Designing an antibody Fv against ThiS

The target was the sulfur carrier protein ThiS from Pseudomonadota: MSETLHVQLNGETRRLEPGATITALLEAERLAERRVAVEVNGEIVPRGRHAEHALRDGDKIEIVHALGGG

The starting design, numbered sequentially along each chain, was: VH: QVQLQQSGPEVVKPGASVKMSCKASGYTSRRTSSHWVRQKPGQGLDWIGYIFLGAGLEDYDEKFKGKATLTSDTSTSTAYMELSSLRSEDTAVYYCARINLFAPKPEIDQYWGQGTLVTVSS VL: DIVMTQSPDSLAVSLGERVTMNCKSSQSLYDDFDGEIYLAWYQQKPGQSPKLLIYWASTRYSGVPDRFSGSGSGTDFTLTISSVQAEDVAVYYCQQQYKGVTFGGGTKLEIK

Modelled complex:
Amino acid sequence: MSETLHVQLNGETRRLEPGATITALLEAERLAERRVAVEVNGEIVPRGRHAEHALRDGDKIEIVHALGGG
Amino acid sequence: QVQLQQSGPEVVKPGASVKMSCKASGYTSRRTSSHWVRQKPGQGLDWIGYIFLGAGLEDYDEKFKGKATLTSDTSTSTAYMELSSLRSEDTAVYYCARINLFAPKPEIDQYWGQGTLVTVSS
Amino acid sequence: DIVMTQSPDSLAVSLGERVTMNCKSSQSLYDDFDGEIYLAWYQQKPGQSPKLLIYWASTRYSGVPDRFSGSGSGTDFTLTISSVQAEDVAVYYCQQQYKGVTFGGGTKLEIK
């Protein structure tokens, strides 16, 4: 559990630091200031919970844009 | 096949509020936003705003802030729009649309409702 | 706000003619994050809801006939109908989705 996490992001494998949150993932993907919805294992995680939602090894993550740039 | 059912026409007096609905039937992704568009008689299309079901995301065009309120019920796949303090100039057809957007390679699926006519008269 | 300006306001053409109509945005609709241009074209036939024709400036929506094509970049965009048919009588709207959503004023297409 102290090792790098392997997740699926939009169908592709990504490596994350242990303890990475949805917010950290969005920052790494350069989406921190964009209007996006995030789905983890088939469930939408509301924007207000992104900073506290720790990702786990094997998580399946989908990021959906609500609108362009913004 | 997805179908959007909008609530029936409304005839109301000036000053009233109206709440209309837009219900999706069929299989829809939770990754959709519900957009609302106004069309006054003989005029073009005005975007009102959107709400993304369950995601805590919404936005309004400036001229509809304080006028329109968008809400949703994910359990019934229904989006709502409430218009307040109606005046005769608010007489229009109000459309809802469901738009699926996916990153990084979005596939666009769009569905439009039939429109809800709101008539504001004394 | 991004202003969308369409021209001309209306067109009347013969069946089979090539038609172009224009749309201009007050600022670029290009998003350097994903490389896409957030410009769409809609068709609204009399008495009907709007229908999507083109998105990302030039990508034809599913089921849209090949005679419809979109082009342009930056702030200047064109919808082309290569051979106008009777069922193309409609008002055509461009729409930006880059910052909020804004429709243009529309171009009405009629058959002579």
């Amino acid at each position: 559990m102290s090792e790098t996490l392997h997740v699926q992001l939009n169908g592709e494998t990504r490596r994350l630091e242990p303890g990475a949150t949805i917010t950290a993932l969005l920052e790494a993907e350069r989406l921190a200031e964009r209007r996006v919805a995030v789905e983890v294992n088939g469930e939408i995680v509301p924007r207000g919970r992104h900073a506290e939602h720790a990702l786990r090894d094997g998580d399946k993550i989908e990021i959906v844009h609500a609108l362009g740039g913004g | 096949q997805v179908q959007l059912q909008q609530s029936g026409p409304e005839v109301v007096k000036p000053g009233a509020s109206v709440k209309m609905s837009c219900k999706a039937s069929g299989y829809t992704s939770r990754r959709t936003s519900s957009h609302w568009v106004r069309q006054k008689p003989g005029q073009g299309l005005d975007w009102i705003g959107y709400i993304f079901l369950g995601a805590g995301l919404e936005d309004y065009d400036e001229k509809f802030k304080g006028k329109a309120t968008l809400t949703s019920d994910t359990s019934t796949s229904t989006a709502y729009m409430e218009l307040s303090s109606l005046r005769s100039e608010d007489t229009a057809v109000y459309y809802c649309a469901r738009i699926n957007l996916f990153a990084p390679k979005p596939e666009i699926d769009q569905y439009w409702g039939q429109g809800t006519l709101v008539t504001v008269s004394s | 706000d991004i202003v969308m300006t369409q021209s001309p306001d209306s067109l009347a053409v013969s069946l089979g003619e090539r038609v172009t109509m224009n749309c201009k945005s007050s600022q670029s609709l290009y998003d350097d994050f994903d490389g896409e241009i957030y410009l769409a074209w809609y068709q609204q036939k009399p008495g009907q809801s709007p229908k999507l024709l083109i998105y990302w400036a030039s990508t034809r929506y599913s089921g849209v006939p090949d005679r419809f094509s979109g082009s342009g970049s930056g702030t200047d965009f064109t919808l082309t109908i290569s051979s106008v048919q009777a069922e193309d009588v409609a008002v055509y709207y461009c729409q930006q989705q880059y910052k909020g959503v804004t429709f243009g004023g529309g171009t009405k297409l009629e058959i002579k």

All structures and binding effects described here were computed, and none was measured.

Variant 1. The edit was VH G56K, at a CDR-H2 glycine whose backbone hydrogen-bonded to target R47. G56K in the binder was expected to lower affinity, and the starting sequence remained the working design. The variant could not be placed reliably on the target. Lysine may have strained the loop or brought positive charge too near that arginine.

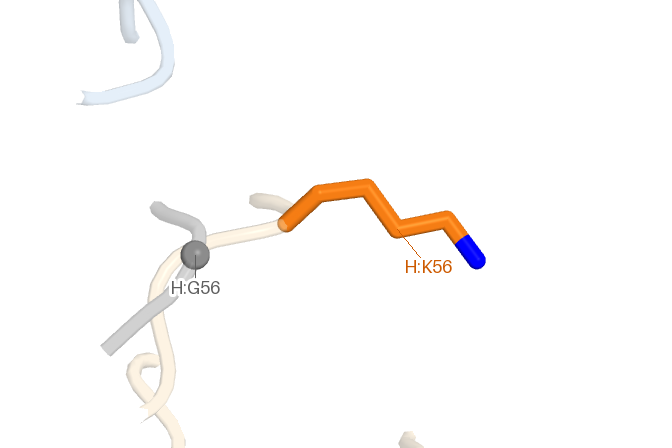
VH G56K is shown with the old residue in gray and the new in orange; target residues, blue in these close-ups, are too distant to appear. The close-ups each come from a single predicted structure, whose polar contacts are dashed; the description keeps to bonds found in a majority of the models.

Variant 2. VH A55L changed the neighboring alanine, which shared a main-chain hydrogen bond with target R47. Introducing it gave a predicted decline in binding, and it was dropped. No dependable binding geometry emerged. Leucine can make the same backbone bond, so the difficulty probably lay in accommodating its side chain.

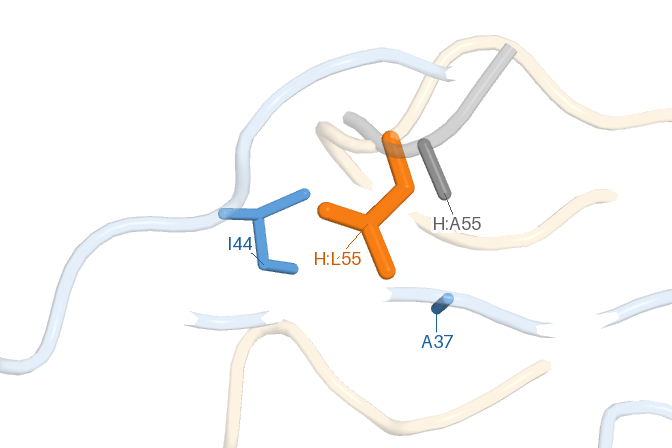
VH A55L is overlaid on the earlier pose, beside target A37 and I44.

Variant 3. VH F52P replaced a CDR-H2 ring that rested on target A37, V64 and A66. Following this edit, the binder was predicted to bind far less tightly, so F52 stayed. The arrangement of the complex became uncertain. Proline removes the broad nonpolar face and restricts the backbone, and either effect could have been responsible.

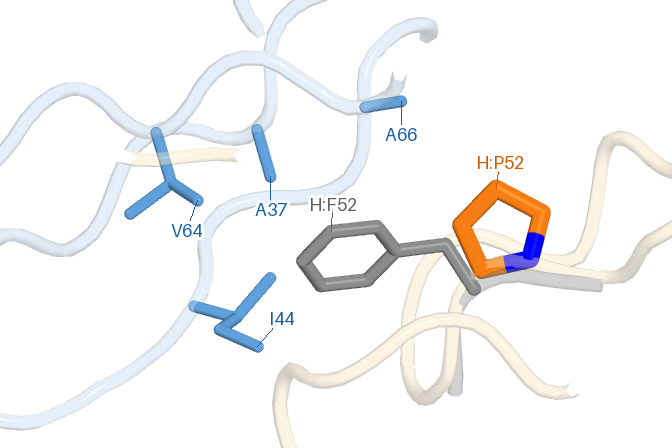
VH F52P is overlaid on the earlier pose, with target A37, I44, V64 and A66.

Variant 4. VH A55W returned to the alanine bonded through its backbone to target R47. The edit was expected to lower affinity and was not kept. As with leucine, no trustworthy pose was found, which suggested little room for bulk at this position.

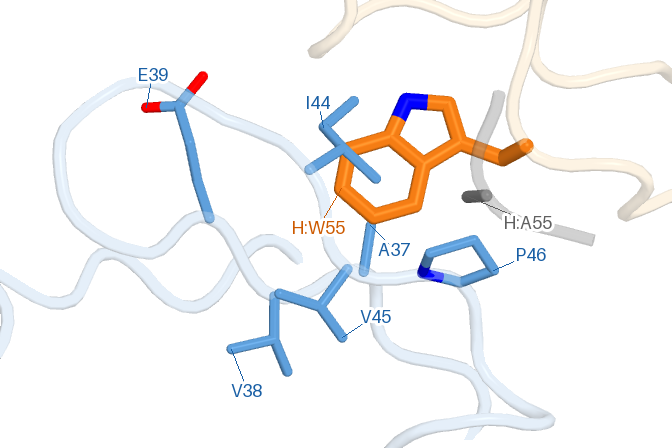
VH A55W is overlaid on the earlier pose, near target A37 to E39 and I44 to P46.

Variant 5. VH A103D altered a CDR-H3 residue with no consistent target contact. Introducing it produced no appreciable shift in predicted binding, and the working design kept alanine. The aspartate lay near target E62. Like charges repel, but any penalty here seemed small, perhaps because water screened them.

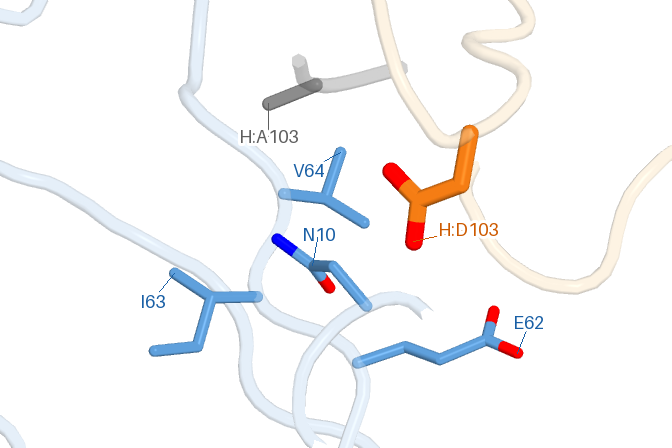
VH A103D is shown with target N10, E62, I63 and V64.

Variant 6. VH A55N was combined with VL F33N. The alanine made the backbone bond to target R47, while the CDR-L1 phenylalanine lay against target R30, L31, R34 and H65. Following these edits, the binder was predicted to bind less tightly, and both were discarded. Its position on the target was unresolved. Losing the ring's packing was a plausible cause, but so was enlarging VH A55.

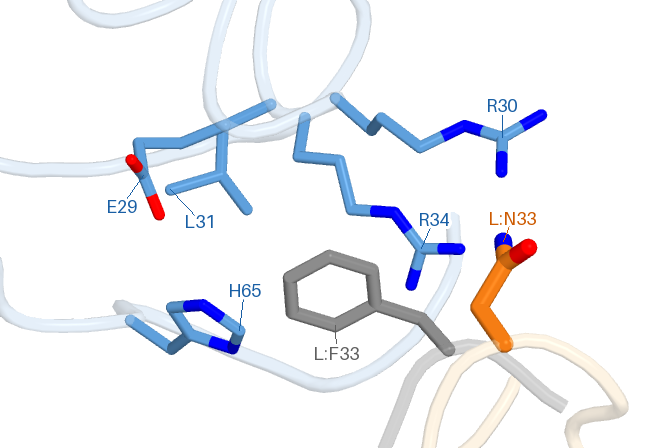
VL F33N is overlaid on the earlier pose, with target E29, R30, L31, R34 and H65.

Variant 7. VL D34F replaced a CDR-L1 aspartate that had no stable partner on the target. This edit was expected to raise affinity, and it entered the working design. The new ring settled against target V36, I63, V64 and H65, and the pose shifted. VH L101 gained packing on target A66, and VL F33 on target E29 and I63. In exchange, VH R31 lost its packing on target E62, VH L57 left target V36, and VH E58 lost its backbone hydrogen bond to target R35. Covering a largely nonpolar patch with a ring probably outweighed those losses.

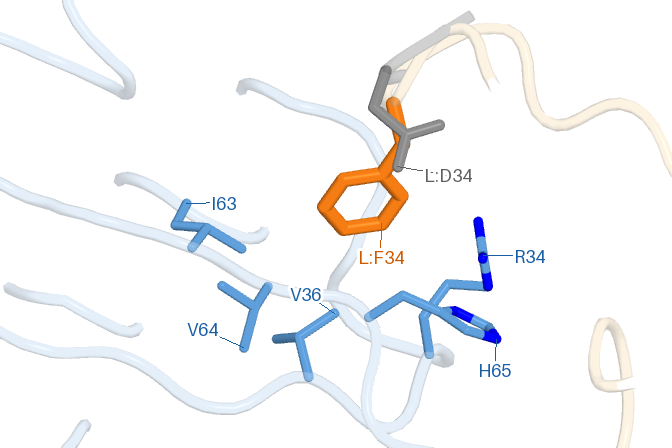
VL D34F is shown with target R34, V36, I63, V64 and H65.

Variant 8. VH A55T, at the backbone link to target R47, was paired with VL F34H, at the ring covering target V36, I63, V64 and H65. Introducing the pair gave a steep predicted decline in binding, and neither was retained. No convincing complex was obtained. The more polar histidine may have suited that patch poorly, though the branched threonine could also have caused the loss.

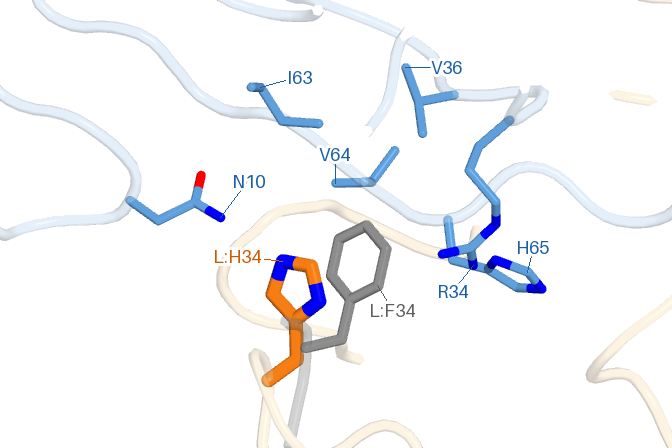
VL F34H is overlaid on the earlier pose, with target N10, R34, V36 and I63 to H65.

Variant 9. VH G54A added a methyl group to a CDR-H2 residue that only grazed target I44 and P46. Following this edit, the binder was predicted to bind more tightly, and it became the working design. Alanine brushed the same residues just as lightly, so the contacts did not explain the gain. It may have steadied the loop by limiting backbone freedom.

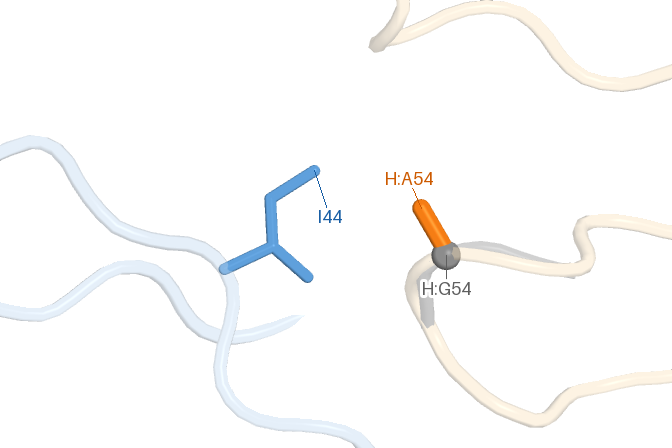
VH G54A is shown beside target I44.

Variant 10. VH A55V was made together with VH F102R. The alanine held the backbone bond to target R47, and the CDR-H3 phenylalanine packed against target A37, E39, I44, E62 and V64. The pair was expected to lower affinity sharply and was set aside. Valine touched target I44 but lacked the R47 bond, while arginine found no lasting contact despite the glutamates at that site. The pose moved, and VH F52 lost contact with target I44. Both edits removed interactions, so either could have driven the decline.

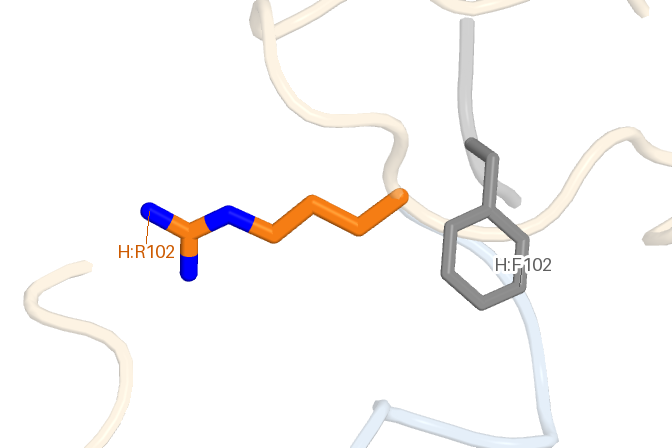
VH F102R is shown with no target residue near enough to draw.

Variant 11. VH Y50I was combined with VH G56S. The tyrosine hydrogen-bonded to the backbone of target L67 and packed on L67 and G68; the glycine now only skimmed target P46 and R47. Introducing both gave a large predicted decline in binding, leaving the working design unchanged. Isoleucine retained only the L67 packing, and serine made the same faint contacts as glycine. The lost tyrosine interactions offered one explanation, although the earlier G56K result left open a need for glycine.

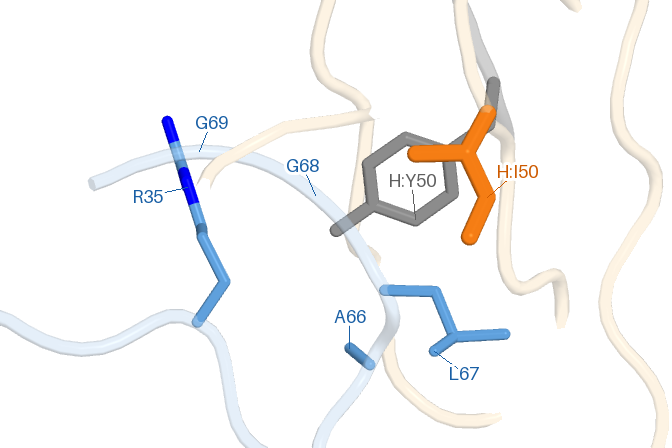
VH Y50I is shown with target R35 and A66 to G69.

Variant 12. The edits were VH R31K and VL G100L. The CDR-H1 arginine formed a salt bridge with target E39 and leaned on I44, while the CDR-L3 glycine shared a main-chain hydrogen bond with target G69. Following these edits, the binder was predicted to bind more tightly, and both were carried forward. Lysine preserved the arginine's contacts and added a hydrogen bond to the backbone of target G42. Leucine gave up the G69 bond and scarcely reached target L67, while VH D59 gained packing on target R35. The shorter lysine may have fitted better, but neither edit was tested alone.

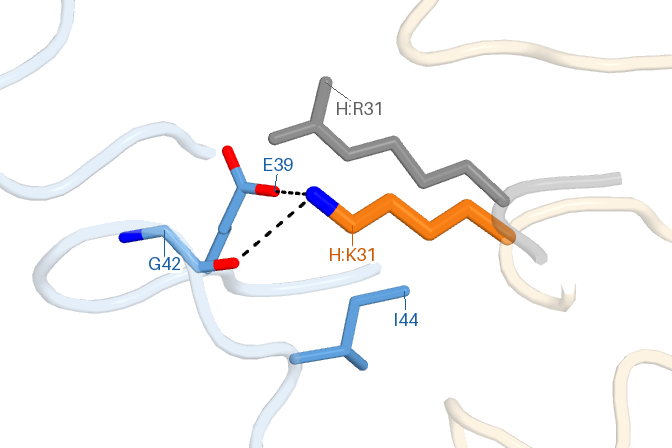
VH R31K is shown with target E39, G42 and I44.

Variant 13. VH A103V and VH K105I changed CDR-H3, where the alanine had no regular target contact and the lysine just brushed target G70. Together they were expected to lower affinity, and they were dropped. Neither new side chain engaged the target steadily. VH H35, I99 and F102 gained packing on target L67, G68 and V38, respectively. However, VL F34 lost target G70, and VL Y38 lost its packing on target G68 and its bond to the G69 backbone. The edits may have indirectly loosened the hold on the target's glycine-rich C-terminal tail.

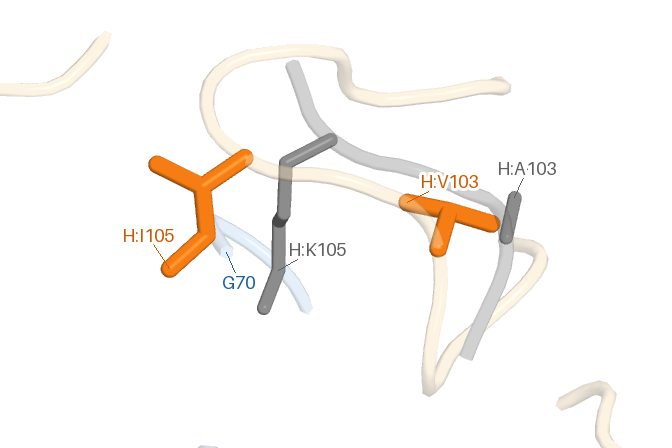
VH A103V and K105I are shown with target G70.

Variant 14. VH L101Y enlarged a CDR-H3 residue that sat against target A66. Introducing it gave a predicted decline in binding, so leucine stayed. Tyrosine spread across target V64, A66 and L67, and VH H35 also reached L67. Yet VL F34 and Y38 lost the same tail contacts as in the previous variant. The larger ring probably displaced the tail, at a cost greater than its added packing was worth.

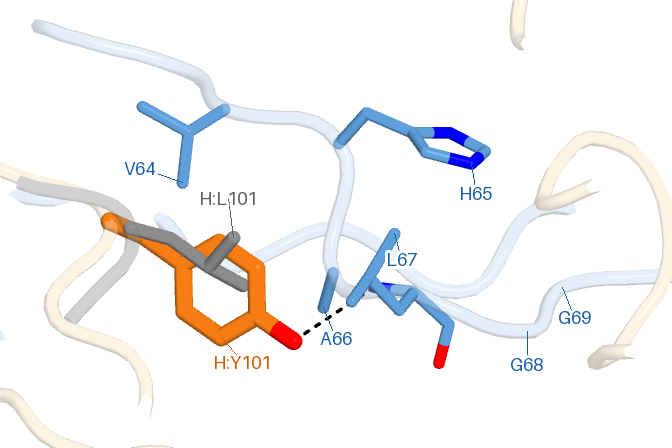
VH L101Y is shown with target V64 to G69.

Variant 15. VH F102N was paired with VL Q97T. The phenylalanine covered target A37, E39, I44 and V64; the CDR-L3 glutamine made a backbone hydrogen bond to target H65 and packed on L67 and G68. Following these edits, the binder was predicted to bind less tightly, and neither was kept. Asparagine made only glancing contact with target V64, while threonine kept the H65 bond but packed on G70 instead. VH S33, H35 and A55 gained contacts, but VH K31 lost target G42 and I44, and VL F34 lost target G70. As with F102R, removing the ring was a likely but unisolated cause.

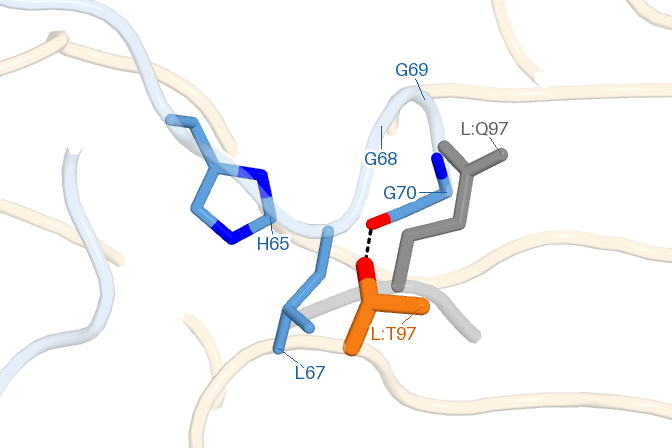
VL Q97T is shown with target H65 and L67 to G70.

Variant 16. The edits were VL Y38F and VL W56M. The tyrosine packed on target H65, G68 and G69 and hydrogen-bonded to the G69 backbone. The CDR-L2 tryptophan bonded to the backbone of target G68 and lay against G69 and G70. The pair was expected to lower affinity and was discarded. Phenylalanine retained only H65, methionine kept its packing without the bond, and VL F34 lost target G70. Glycine offers only backbone groups for hydrogen bonding, so removing the hydroxyl and indole NH probably left the tail poorly anchored.

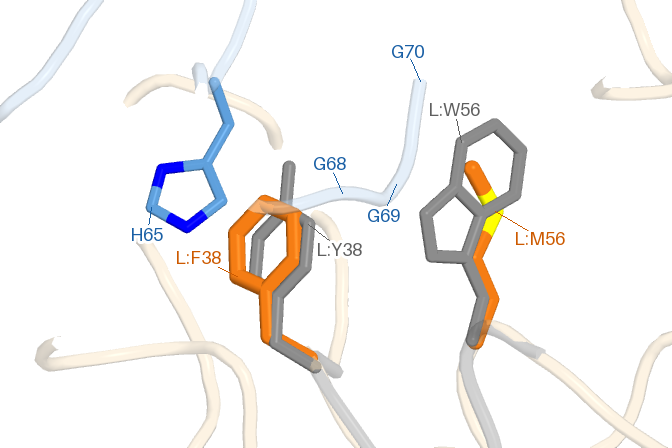
VL Y38F and W56M are shown with target H65, G68, G69 and G70.

Variant 17. VH P106N altered a CDR-H3 proline that made no sustained target contact. Introducing it left predicted binding about the same, and the working design kept proline. Asparagine also stayed clear of the target, and new packing between VH L101 and target G69 brought no evident benefit.

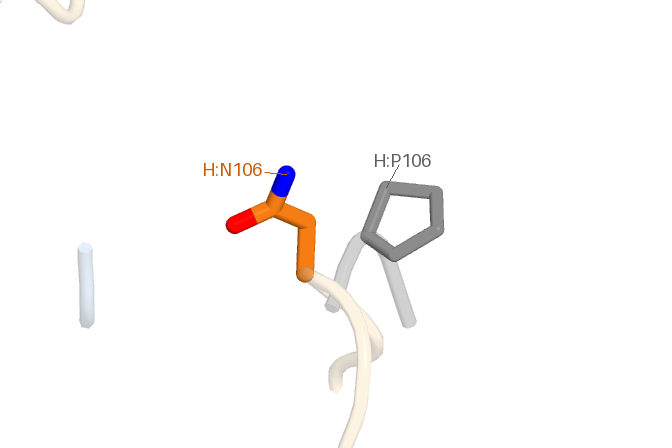
VH P106N is shown with no target residue near enough to draw.

The best design overall was variant 12, carrying VH R31K and G54A with VL D34F and G100L. It was predicted to bind far better than the starting design, with a confidently modelled interface.

Its sequence was: VH: QVQLQQSGPEVVKPGASVKMSCKASGYTSRKTSSHWVRQKPGQGLDWIGYIFLAAGLEDYDEKFKGKATLTSDTSTSTAYMELSSLRSEDTAVYYCARINLFAPKPEIDQYWGQGTLVTVSS VL: DIVMTQSPDSLAVSLGERVTMNCKSSQSLYDDFFGEIYLAWYQQKPGQSPKLLIYWASTRYSGVPDRFSGSGSGTDFTLTISSVQAEDVAVYYCQQQYKLVTFGGGTKLEIK

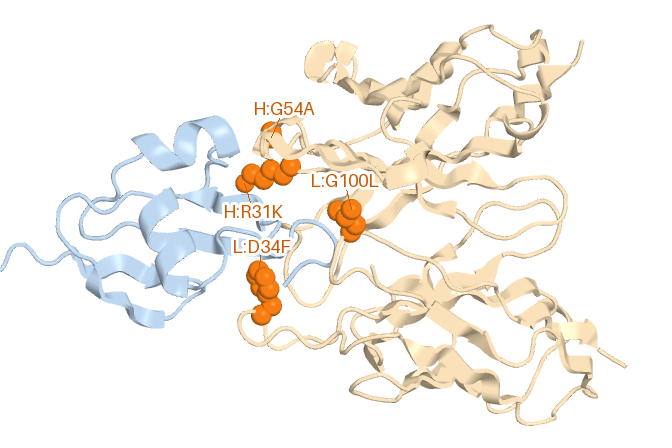
The final complex is shown with ThiS in pale blue, the binder in pale orange and the side chains changed from the start as orange spheres.

The predictions favored aromatic cover for the target's nonpolar surface: VL F34 over target V36 and I63 to H65, VH F52 on target A37 and I44, and VH F102 on target A37, I44 and V64. The evidence was clearest for VL F34 and VH F52, each tested alone. Along the target's tail, they favored rings able to donate hydrogen bonds, at VL Y38, VL W56 and VH Y50, with leucine rather than tyrosine at VH 101.

Charges in the final model were complementary. VH K31 paired with target E39, VH R30 with target E43, VH D59 with target R35, and VL D31 with target R34, though no variant isolated these salt bridges. Near target I44 to R47, small residues were favored: alanine at VH 54 and 55, and glycine at VH 56. Every variant that enlarged VH A55 or G56 had weaker predicted binding. The predictions also argued against polar replacements for the packing rings, and against CDR-H3 edits that added contacts at the expense of the VL hold on the tail.